Nanobody on a RelE/ParE family toxin: what each replacement does at the interface

The surface covered here has two parts: a helical face carrying both greasy and charged side chains, and the exposed edge of a neighbouring β-strand. The target is a type II toxin-antitoxin system RelE/ParE family toxin from Bacillota, possibly one domain of it, and the binder is a nanobody (VHH). Structures and binding outcomes alike are computed from modelled complexes; nothing here is measured.

Target sequence: MKSKSSKDARIQYNQILFYIDLLAKNGTNLPVNITKHLEEDIWELRPGNNRVFYFYYDESQYVLLHHFRKKSQKTPNREIARAKAERDDYIRQKEAEQ
Starting binder sequence: EVQLQASGGGLVQAGGSLRLSCAASGSISSRYIMAWYRQSPGKERELVAKSFGDITDYADSVKGRFTISNDAAKNTVDLQMNSLKPEDTAVYYCNALRISSRGTVSAGGDVWGQGTQVTVSS

Predicted structure:
């Protein structure tokens, strides 16, 4: 018998892709149930029970950092801290490429 | 940059089939969200089908009747439309959005093809 988790994973991935597409087309001008500002320049997409962290870079690109499946209403501080570290690493790499 | 050309529209009786094709000027890979949208007069453009790699998804109104597929040899994204209904009458548009290997998308960076008319007579 095929596992429900496999079907659920495909549904979640499709939701994430749809929200990424909405972000690219609309920017952050979207309802709070789709995207929400967190701290500094860190934002989250909210596809279902997943959260995808991102920031806006160089006035042109949304940089997707990581995602996780939340288990409570609040985004854990450690996930936000990880997103900030990933953003800093991205910026450092881009500055080194100049 | 990718440019898109949609084709394959036409007039068909209800219950019939059509295959739309979206040709790309550059290589479309698993890093592209490829999609078909449609728009009827006086209505907003709506998502019909999308694909990203092996993952596909469909609007509820077309599930089981429409199939999106990539043809790497022809560098096209096709939409096979079966069991067509008069309410499927619309201009169909293809759309492409690249997600880079580093996980970036450009703001407003998707590309639209010109539309192709599908008319389903009762």
């Amino acid at each position: 018998m095929k596992s429900k988790s496999s079907k659920d994973a495909r549904i979640q991935y499709n939701q994430i892709l749809f929200y990424i597409d909405l972000l690219a087309k609309n920017g952050t001008n979207l309802p709070v149930n789709i995207t929400k500002h967190l701290e500094e320049d860190i934002w989250e997409l909210r596809p279902g029970n997943n959260r995808v962290f991102y920031f806006y870079y160089d006035e042109s690109q949304y940089v997707l950092l990581h995602h996780f499946r939340k288990k409570s209403q609040k985004t854990p501080n450690r996930e936000i801290a990880r997103a900030k570290a990933e953003r800093d690493d991205y910026i450092r790499q881009k500055e080194a490429e100049q | 940059e990718v440019q898109l050309q949609a084709s394959g529209g036409g007039l068909v009786q209800a219950g019939g089939s059509l295959r739309l094709s979206c040709a790309a000027s550059g290589s479309i890979s698993s890093r592209y969200i490829m999609a078909w949208y449609r728009q009827s007069p006086g209505k907003e453009r709506e998502l019909v089908a999308k694909s990203f790699g092996d993952i596909t998804d469909y609007a509820d109104s077309v599930k089981g009747r429409f199939t999106i597929s990539n043809d790497a040899a022809k560098n096209t994204v096709d939409l096979q439309m079966n069991s067509l209904k008069p309410e499927d009458t619309a201009v169909y548009y293809c759309n492409a959005l690249r997600i880079s290997s580093r996980g970036t998308v450009s703001a407003g960076g998707d590309v639209w093809g010109q539309g192709t008319q599908v008319t389903v007579s009762s």

On the target, the helical part runs from R10 to K25, with Y90 and Q93 on another helix, and the strand part centres on S60 to L64. In the starting model, the binder's CDR1 and CDR2 sit over the first helix: I33 on L17, F52 on Y13 and L17, I55 on Y13, and K50 hydrogen bonding to the backbone of N14. CDR3 covers the rest. Its G103, V105 and A107 pair backbone to backbone with target L64, Y62 and S60, while G108 does the same with A24. Around them, L97 rests on D21 and A24, R102 reaches Y90 and Q93, and D110 forms a salt bridge with K25. This starting binder is the first reference, and each variant is compared with the best design so far.

1. The first variant carries I33L in CDR1 with L97V and G108E in CDR3. For this binder, association with the target is predicted to be strongly disfavored relative to the reference, which stays in place. L33 moves from target L17 to D21, V97 keeps A24 but loses D21, and E108 loses the backbone hydrogen bond with A24, making only slight contact with S60. A likely factor is that glycine's lack of a side chain matters at 108, though the three replacements can't be separated.

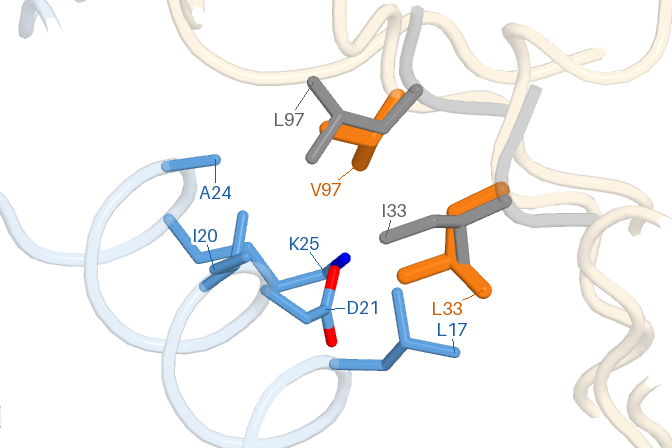
Close-up of L97V and I33L near target L17, I20, D21, A24 and K25, with the old side chains gray, the new ones orange and the target's residues blue. Dashes in these pictures mark polar contacts in a single prediction; only those that persist from model to model count as bonds in the text.

2. It is L97P, R102L and S106R, all in CDR3, that are being evaluated, and the resulting binder is predicted to be a far looser one than the reference, which is kept. In the reference, L97 touches D21 and A24, R102 lies on Y90 and hydrogen bonds to Q93, and S106 has only light contact with the target. The model gives no trustworthy placement for the variant, so its new contacts can't be read. Leucine can't replace arginine's charge or hydrogen bonding at 102, which may contribute.

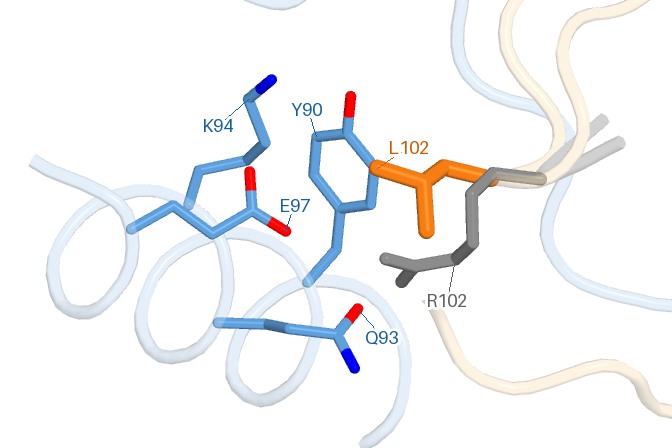
Close-up of R102L near target Y90, Q93, K94 and E97.

3. When F52M in CDR2 and G103V and G108A in CDR3 are introduced together, the predicted complex with the target is much weaker, and the reference is unchanged. F52 lies on target Y13 and L17, while G103 and G108 make backbone hydrogen bonds with L64 and A24. The variant's pose is too uncertain to show which of these survive. Side chains added at two glycines beside the target may crowd the backbone pairing, but the loss of the aromatic ring at 52 is mixed in.

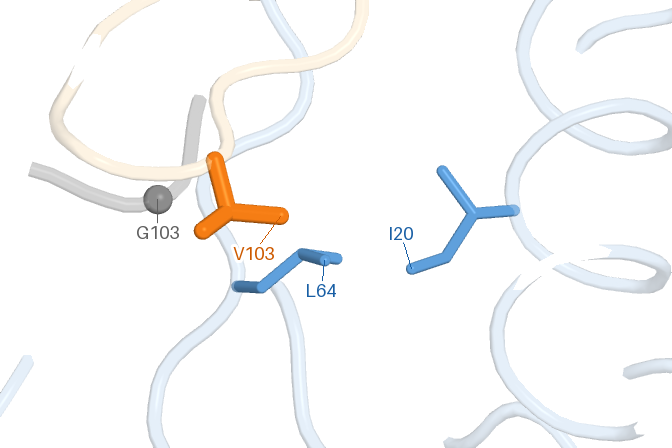
Close-up of G103V near target I20 and L64.

4. Next come I33L in CDR1 and I55F and T56K in CDR2. Predicted binding verdict: improved, so this variant becomes the new reference. F55 now covers R10, Y13, N14 and L17, where I55 touched only Y13. K56 hydrogen bonds to R10 through its backbone, and the unchanged D57 gains a salt bridge with R10 and a hydrogen bond to N14. L33 again sits on D21, and T104 gives up V63 and Y90. The larger aromatic side chain at 55 plausibly helps by covering more of the helix, though the credit belongs to the set.

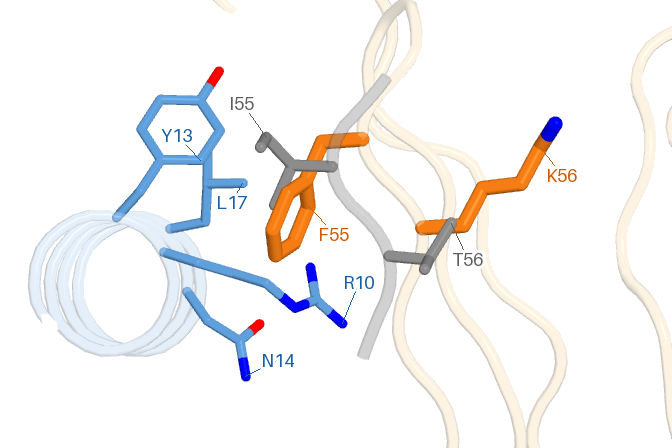
Close-up of I55F and T56K near target R10, Y13, N14 and L17.

5. For the binder carrying L97G, R102I and A107P in CDR3, association with the target is predicted to be heavily disfavored, and the reference from paragraph 4 carries on. L97 had rested on D21 and A24, R102 on Y90 with a hydrogen bond to Q93, and A107 had paired with the backbone of S60. No reliable pose emerges for the variant. One sound suspicion is A107P, since proline has no backbone N–H to offer a hydrogen bond, but the other two replacements also remove side chains that touch the target.

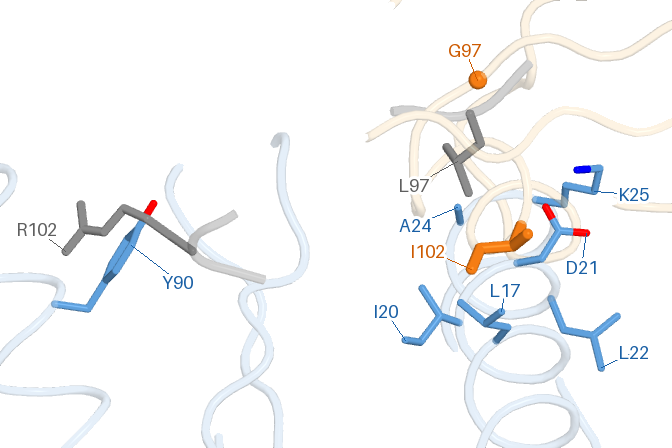
Close-up of R102I and L97G, with the variant laid onto the earlier design's pose, near target L17, I20, D21, L22, A24, K25 and Y90.

6. It is N95F, R102N and S106M that are now being evaluated, again all in CDR3, and the result is predicted to be a much looser binder than the reference, which remains. N95 had hydrogen bonded to target K25, and R102 had reached Y90 and Q93. Phenylalanine can't repeat the side-chain hydrogen bond at 95, and asparagine is shorter than arginine and uncharged. Either change could hurt, but the modelled placement is too unsure to say which does.

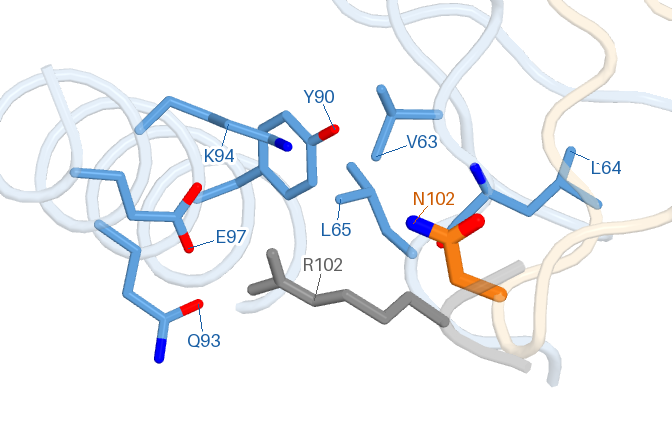
Close-up of R102N, with the variant laid onto the earlier design's pose, near target V63, L64, L65, Y90, Q93, K94 and E97.

7. When L33G in CDR1, F55S in CDR2 and A107Y in CDR3 are introduced, the complex is predicted to be far weaker, and the reference holds. Before the change, L33 touches D21, F55 spreads over R10, Y13, N14 and L17, and A107 sits against Y62 while pairing with S60. The new contacts can't be assigned with confidence. Serine is small and polar, so it can't restore the broad cover given by F55, which is a reasonable partial explanation.

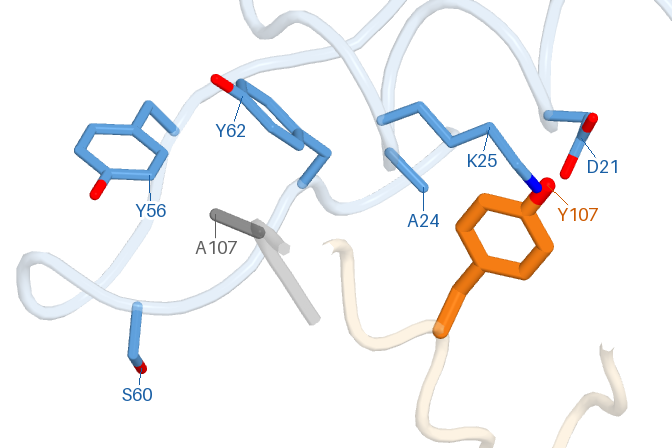
Close-up of A107Y, with the variant laid onto the earlier design's pose, near target D21, A24, K25, Y56, S60 and Y62.

8. L33F, K50R and D110Q make up this variant. Predicted binding verdict: worsened, and by a lot, so the reference does not move. The contacts are a mixed picture. F33 touches both L17 and D21, and R50 forms a salt bridge with D21 and lies on F18. Against that, Q110 still touches K25 but can't form the salt bridge that D110 had, and D57 loses its links to R10 and N14. The lost charge pairs may outweigh the new one, but the contacts alone don't settle it.

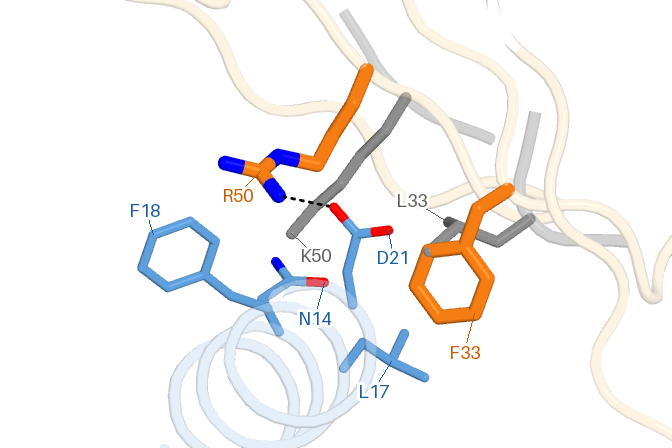
Close-up of K50R and L33F near target N14, L17, F18 and D21.

9. For the binder carrying K50V in CDR2 with S106R and A107I in CDR3, association with the target is predicted to be far less favorable than for the reference, which is retained. K50 had hydrogen bonded to N14, at both its side chain and its backbone, and A107 had paired with S60. The variant has no dependable pose. Valine can't make side-chain hydrogen bonds, so the link to N14 is probably lost, but the two CDR3 changes may matter as much.

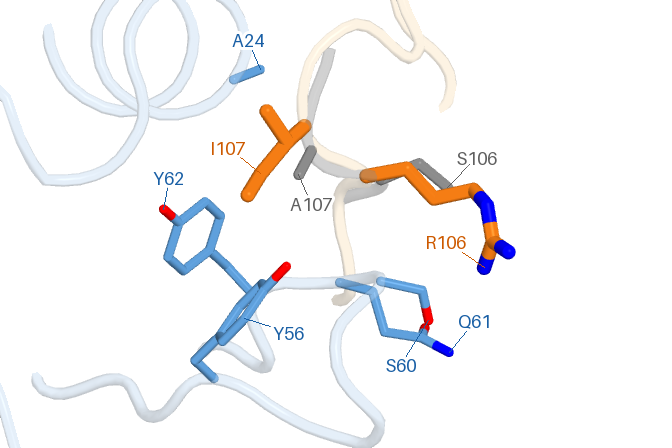
Close-up of A107I and S106R near target A24, Y56, S60, Q61 and Y62.

10. It is D57Y, T104V and V105I that are being evaluated here, and the resulting binder is predicted to be about as tight as the reference, which therefore stays. Y57 still touches N14 but loses the salt bridge with R10 and the hydrogen bond to N14. V104 adds V63 and Y90 to the existing contact with Q61, and I105 keeps everything V105 had: I20, A24, Y62 and the backbone pairing. Greasy contact gained at 104 may offset polar contact lost at 57.

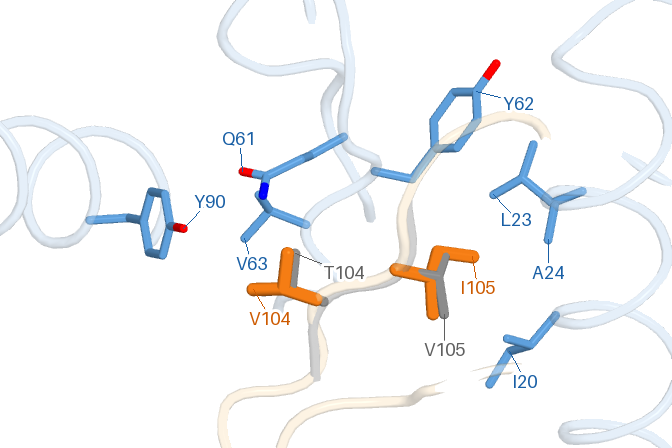
Close-up of V105I and T104V near target I20, L23, A24, Q61, Y62, V63 and Y90.

11. When K50Y and F55H in CDR2 and G108M in CDR3 are introduced, the complex is predicted to be much weaker, and the reference is untouched. The positions affected are the hydrogen bonds from K50 to N14, the wide cover from F55, and the backbone pairing of G108 with A24. No clear placement is available for the variant. At 108, methionine puts a long side chain where glycine has none, which could disturb that pairing, but the effect isn't isolated.

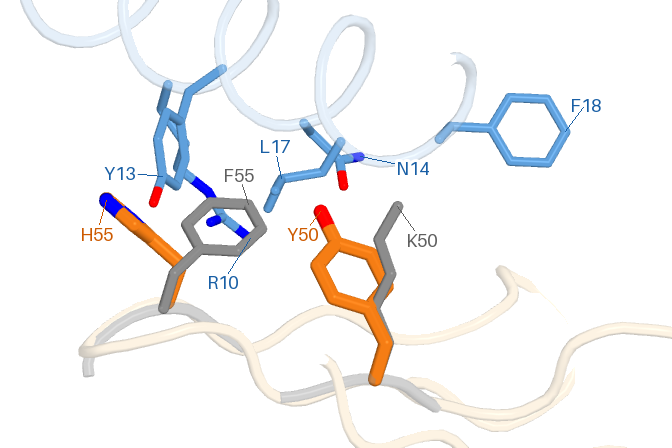
Close-up of F55H and K50Y, with the variant laid onto the earlier design's pose, near target R10, Y13, N14, L17 and F18.

12. D57K, G108L and D110Y come together in this one. Predicted binding verdict: much worsened, with the reference kept. The binder shifts on the target. K57 has no steady contact, L108 loses the backbone bond with A24 and only grazes S60, and Y110 gains a hydrogen bond to D21 while giving up the salt bridge with K25. Two acidic residues are lost beside the basic R10 and K25, and charge is the likeliest thread, with K50 now also lying near the like-charged K25.

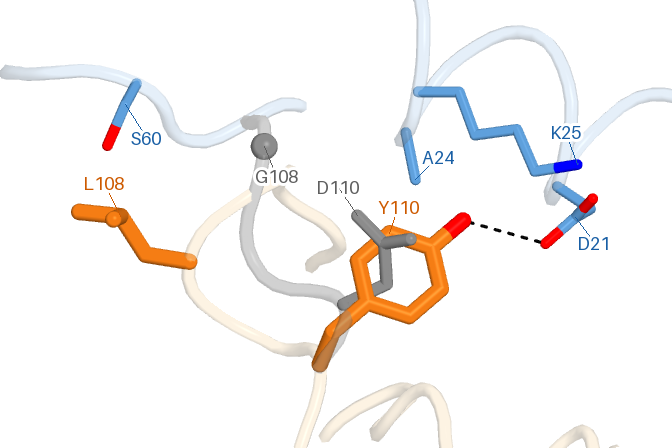
Close-up of D110Y and G108L near target D21, A24, K25 and S60.

13. For the binder carrying F52Y in CDR2 with R98Y and G103L in CDR3, association is predicted to be plainly disfavored relative to the reference, which continues. The contacts don't explain this. Y52 touches Y13 as well as L17, L103 keeps the backbone pairing with L64 and adds side-chain contact there, and position 98 has no steady target contact before or after. A fuller contact list is not always a better predicted binder.

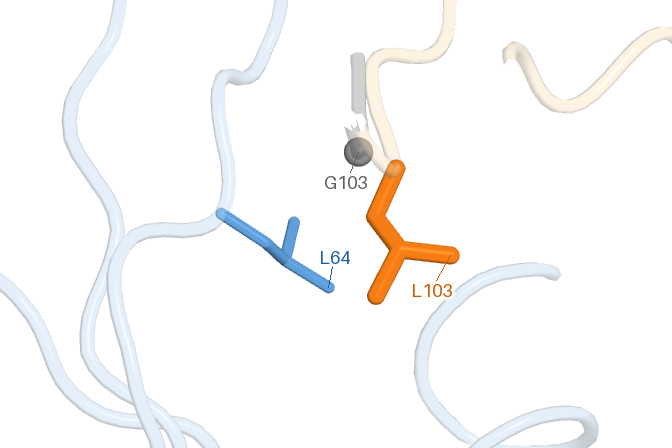
Close-up of G103L near target L64.

14. It is K50I, L97E and D110G that are being evaluated, and the outcome is predicted to be a far looser binder than the reference, which stays. L97 lies on D21 and A24, and D110 holds K25 through a salt bridge. The variant's pose can't be trusted in detail. Still, E97 would place a negative charge where the reference sits against the acidic D21, and G110 has no side chain to pair with K25, so both changes run against the local charges.

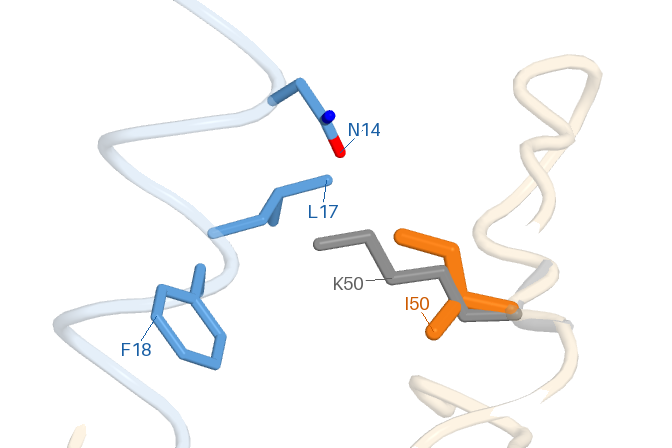
Close-up of K50I, with the variant laid onto the earlier design's pose, near target N14, L17 and F18.

15. When F55I in CDR2 and L97G and V105I in CDR3 are introduced, the complex is predicted to be much weaker, and the reference remains. V105I also appears in paragraph 10, in a variant that holds level, so it is a less likely culprit than its partners. F55I gives up the aromatic ring over the helix, and L97G removes the side chain that touches D21 and A24. With no firm pose, the split between them stays open.

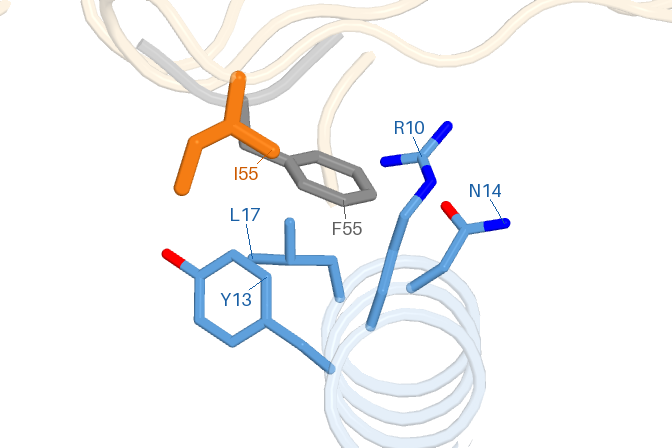
Close-up of F55I, with the variant laid onto the earlier design's pose, near target R10, Y13, N14 and L17.

16. This variant has F55A and D57G in CDR2 and G109D in CDR3. Predicted binding verdict: worsened by a wide margin, and the reference is not replaced. A55 keeps only Y13 of the four residues F55 covered, and G57 loses the salt bridge with R10 and the hydrogen bond to N14. L47 and K50 pick up F18, but K50 and K56 lose hydrogen bonds. The shrinkage of both CDR2 side chains is the simplest reading, with G109D as a possible contributor.

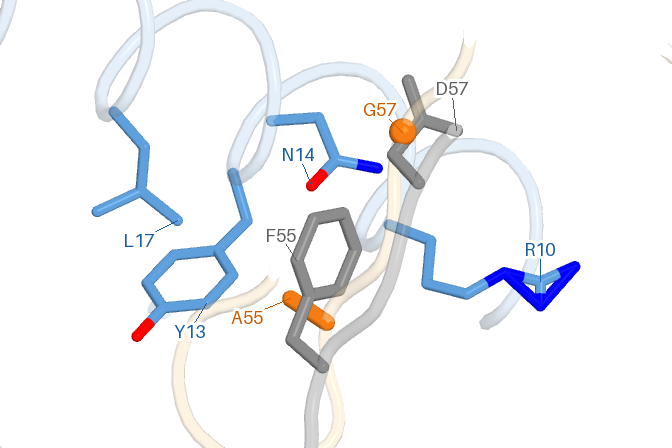
Close-up of F55A and D57G near target R10, Y13, N14 and L17.

17. For the binder carrying K50H and F55M in CDR2 and S106Y in CDR3, association with the target is predicted to be favored over the reference, so this variant takes its place. H50 hydrogen bonds to N14 and lies against it, M55 keeps R10 and Y13, and Y106 rests on S60 and Q61, where S106 made only light contact. L47 reaches F18 and F52 regains Y13, although D57 loses its salt bridge with R10. The larger side chain at 106 may help by covering more of the strand, but no single replacement can be credited.

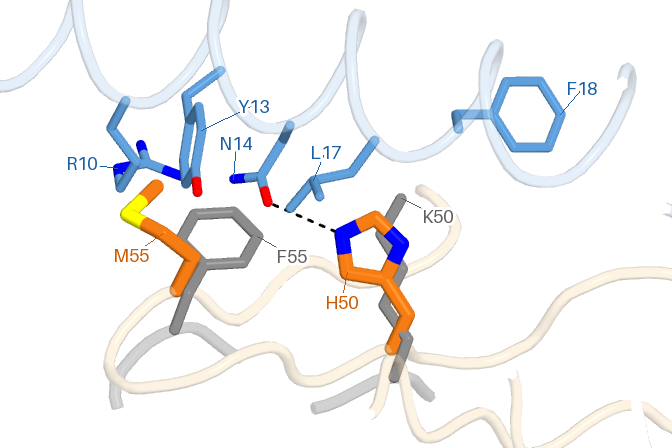
Close-up of F55M and K50H near target R10, Y13, N14, L17 and F18.

The variant in paragraph 17 is the overall best, and it is predicted to bind far better than the starting binder. It carries I33L, K50H, I55M, T56K and S106Y.

Final binder sequence: EVQLQASGGGLVQAGGSLRLSCAASGSISSRYLMAWYRQSPGKERELVAHSFGDMKDYADSVKGRFTISNDAAKNTVDLQMNSLKPEDTAVYYCNALRISSRGTVYAGGDVWGQGTQVTVSS

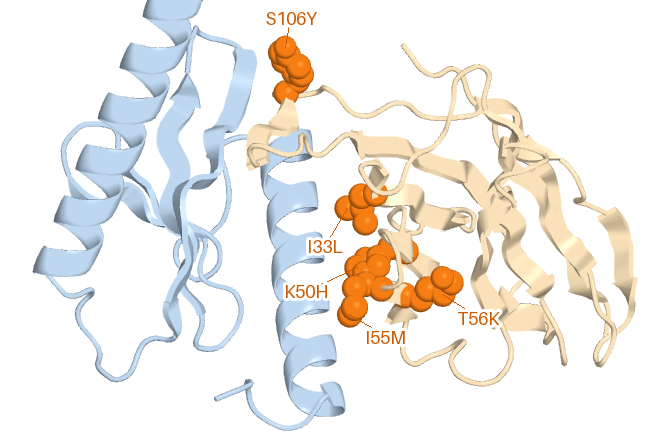
The whole final complex, with the target pale blue, the binder pale orange and the side chains that differ from the start shown as orange spheres.

So what does this target want from a binder? Over the first helix, the predictions favor a sizeable, flexible or aromatic side chain at 55: F and M appear in the improved designs, while S, H, I and A all appear in much weaker ones. Position 50 seems to want a side chain that can hydrogen bond to N14, as K and H do. That ability isn't sufficient, since R and Y come out badly in their sets. Keep F52 on Y13 and L17, because neither M nor Y comes with a gain. L33 is compatible with both improved designs, but it also appears in a poor one. D57 is less strict: Y holds level in company, whereas K and G do not.

In CDR3, the backbone pairing with the strand looks like the core. Keep G103, A107 and G108 small, since every larger side chain tried there comes with a loss, and avoid proline at 107. V105 should stay greasy, to sit between I20, A24 and Y62. L97 and R102 are best left alone, as is D110, whose negative charge answers K25. Y106 is the promising addition on S60 and Q61, while R and M at that position appear only in losing sets. Most of these lessons come from replacements made three at a time, so they are leads to test singly, not settled rules.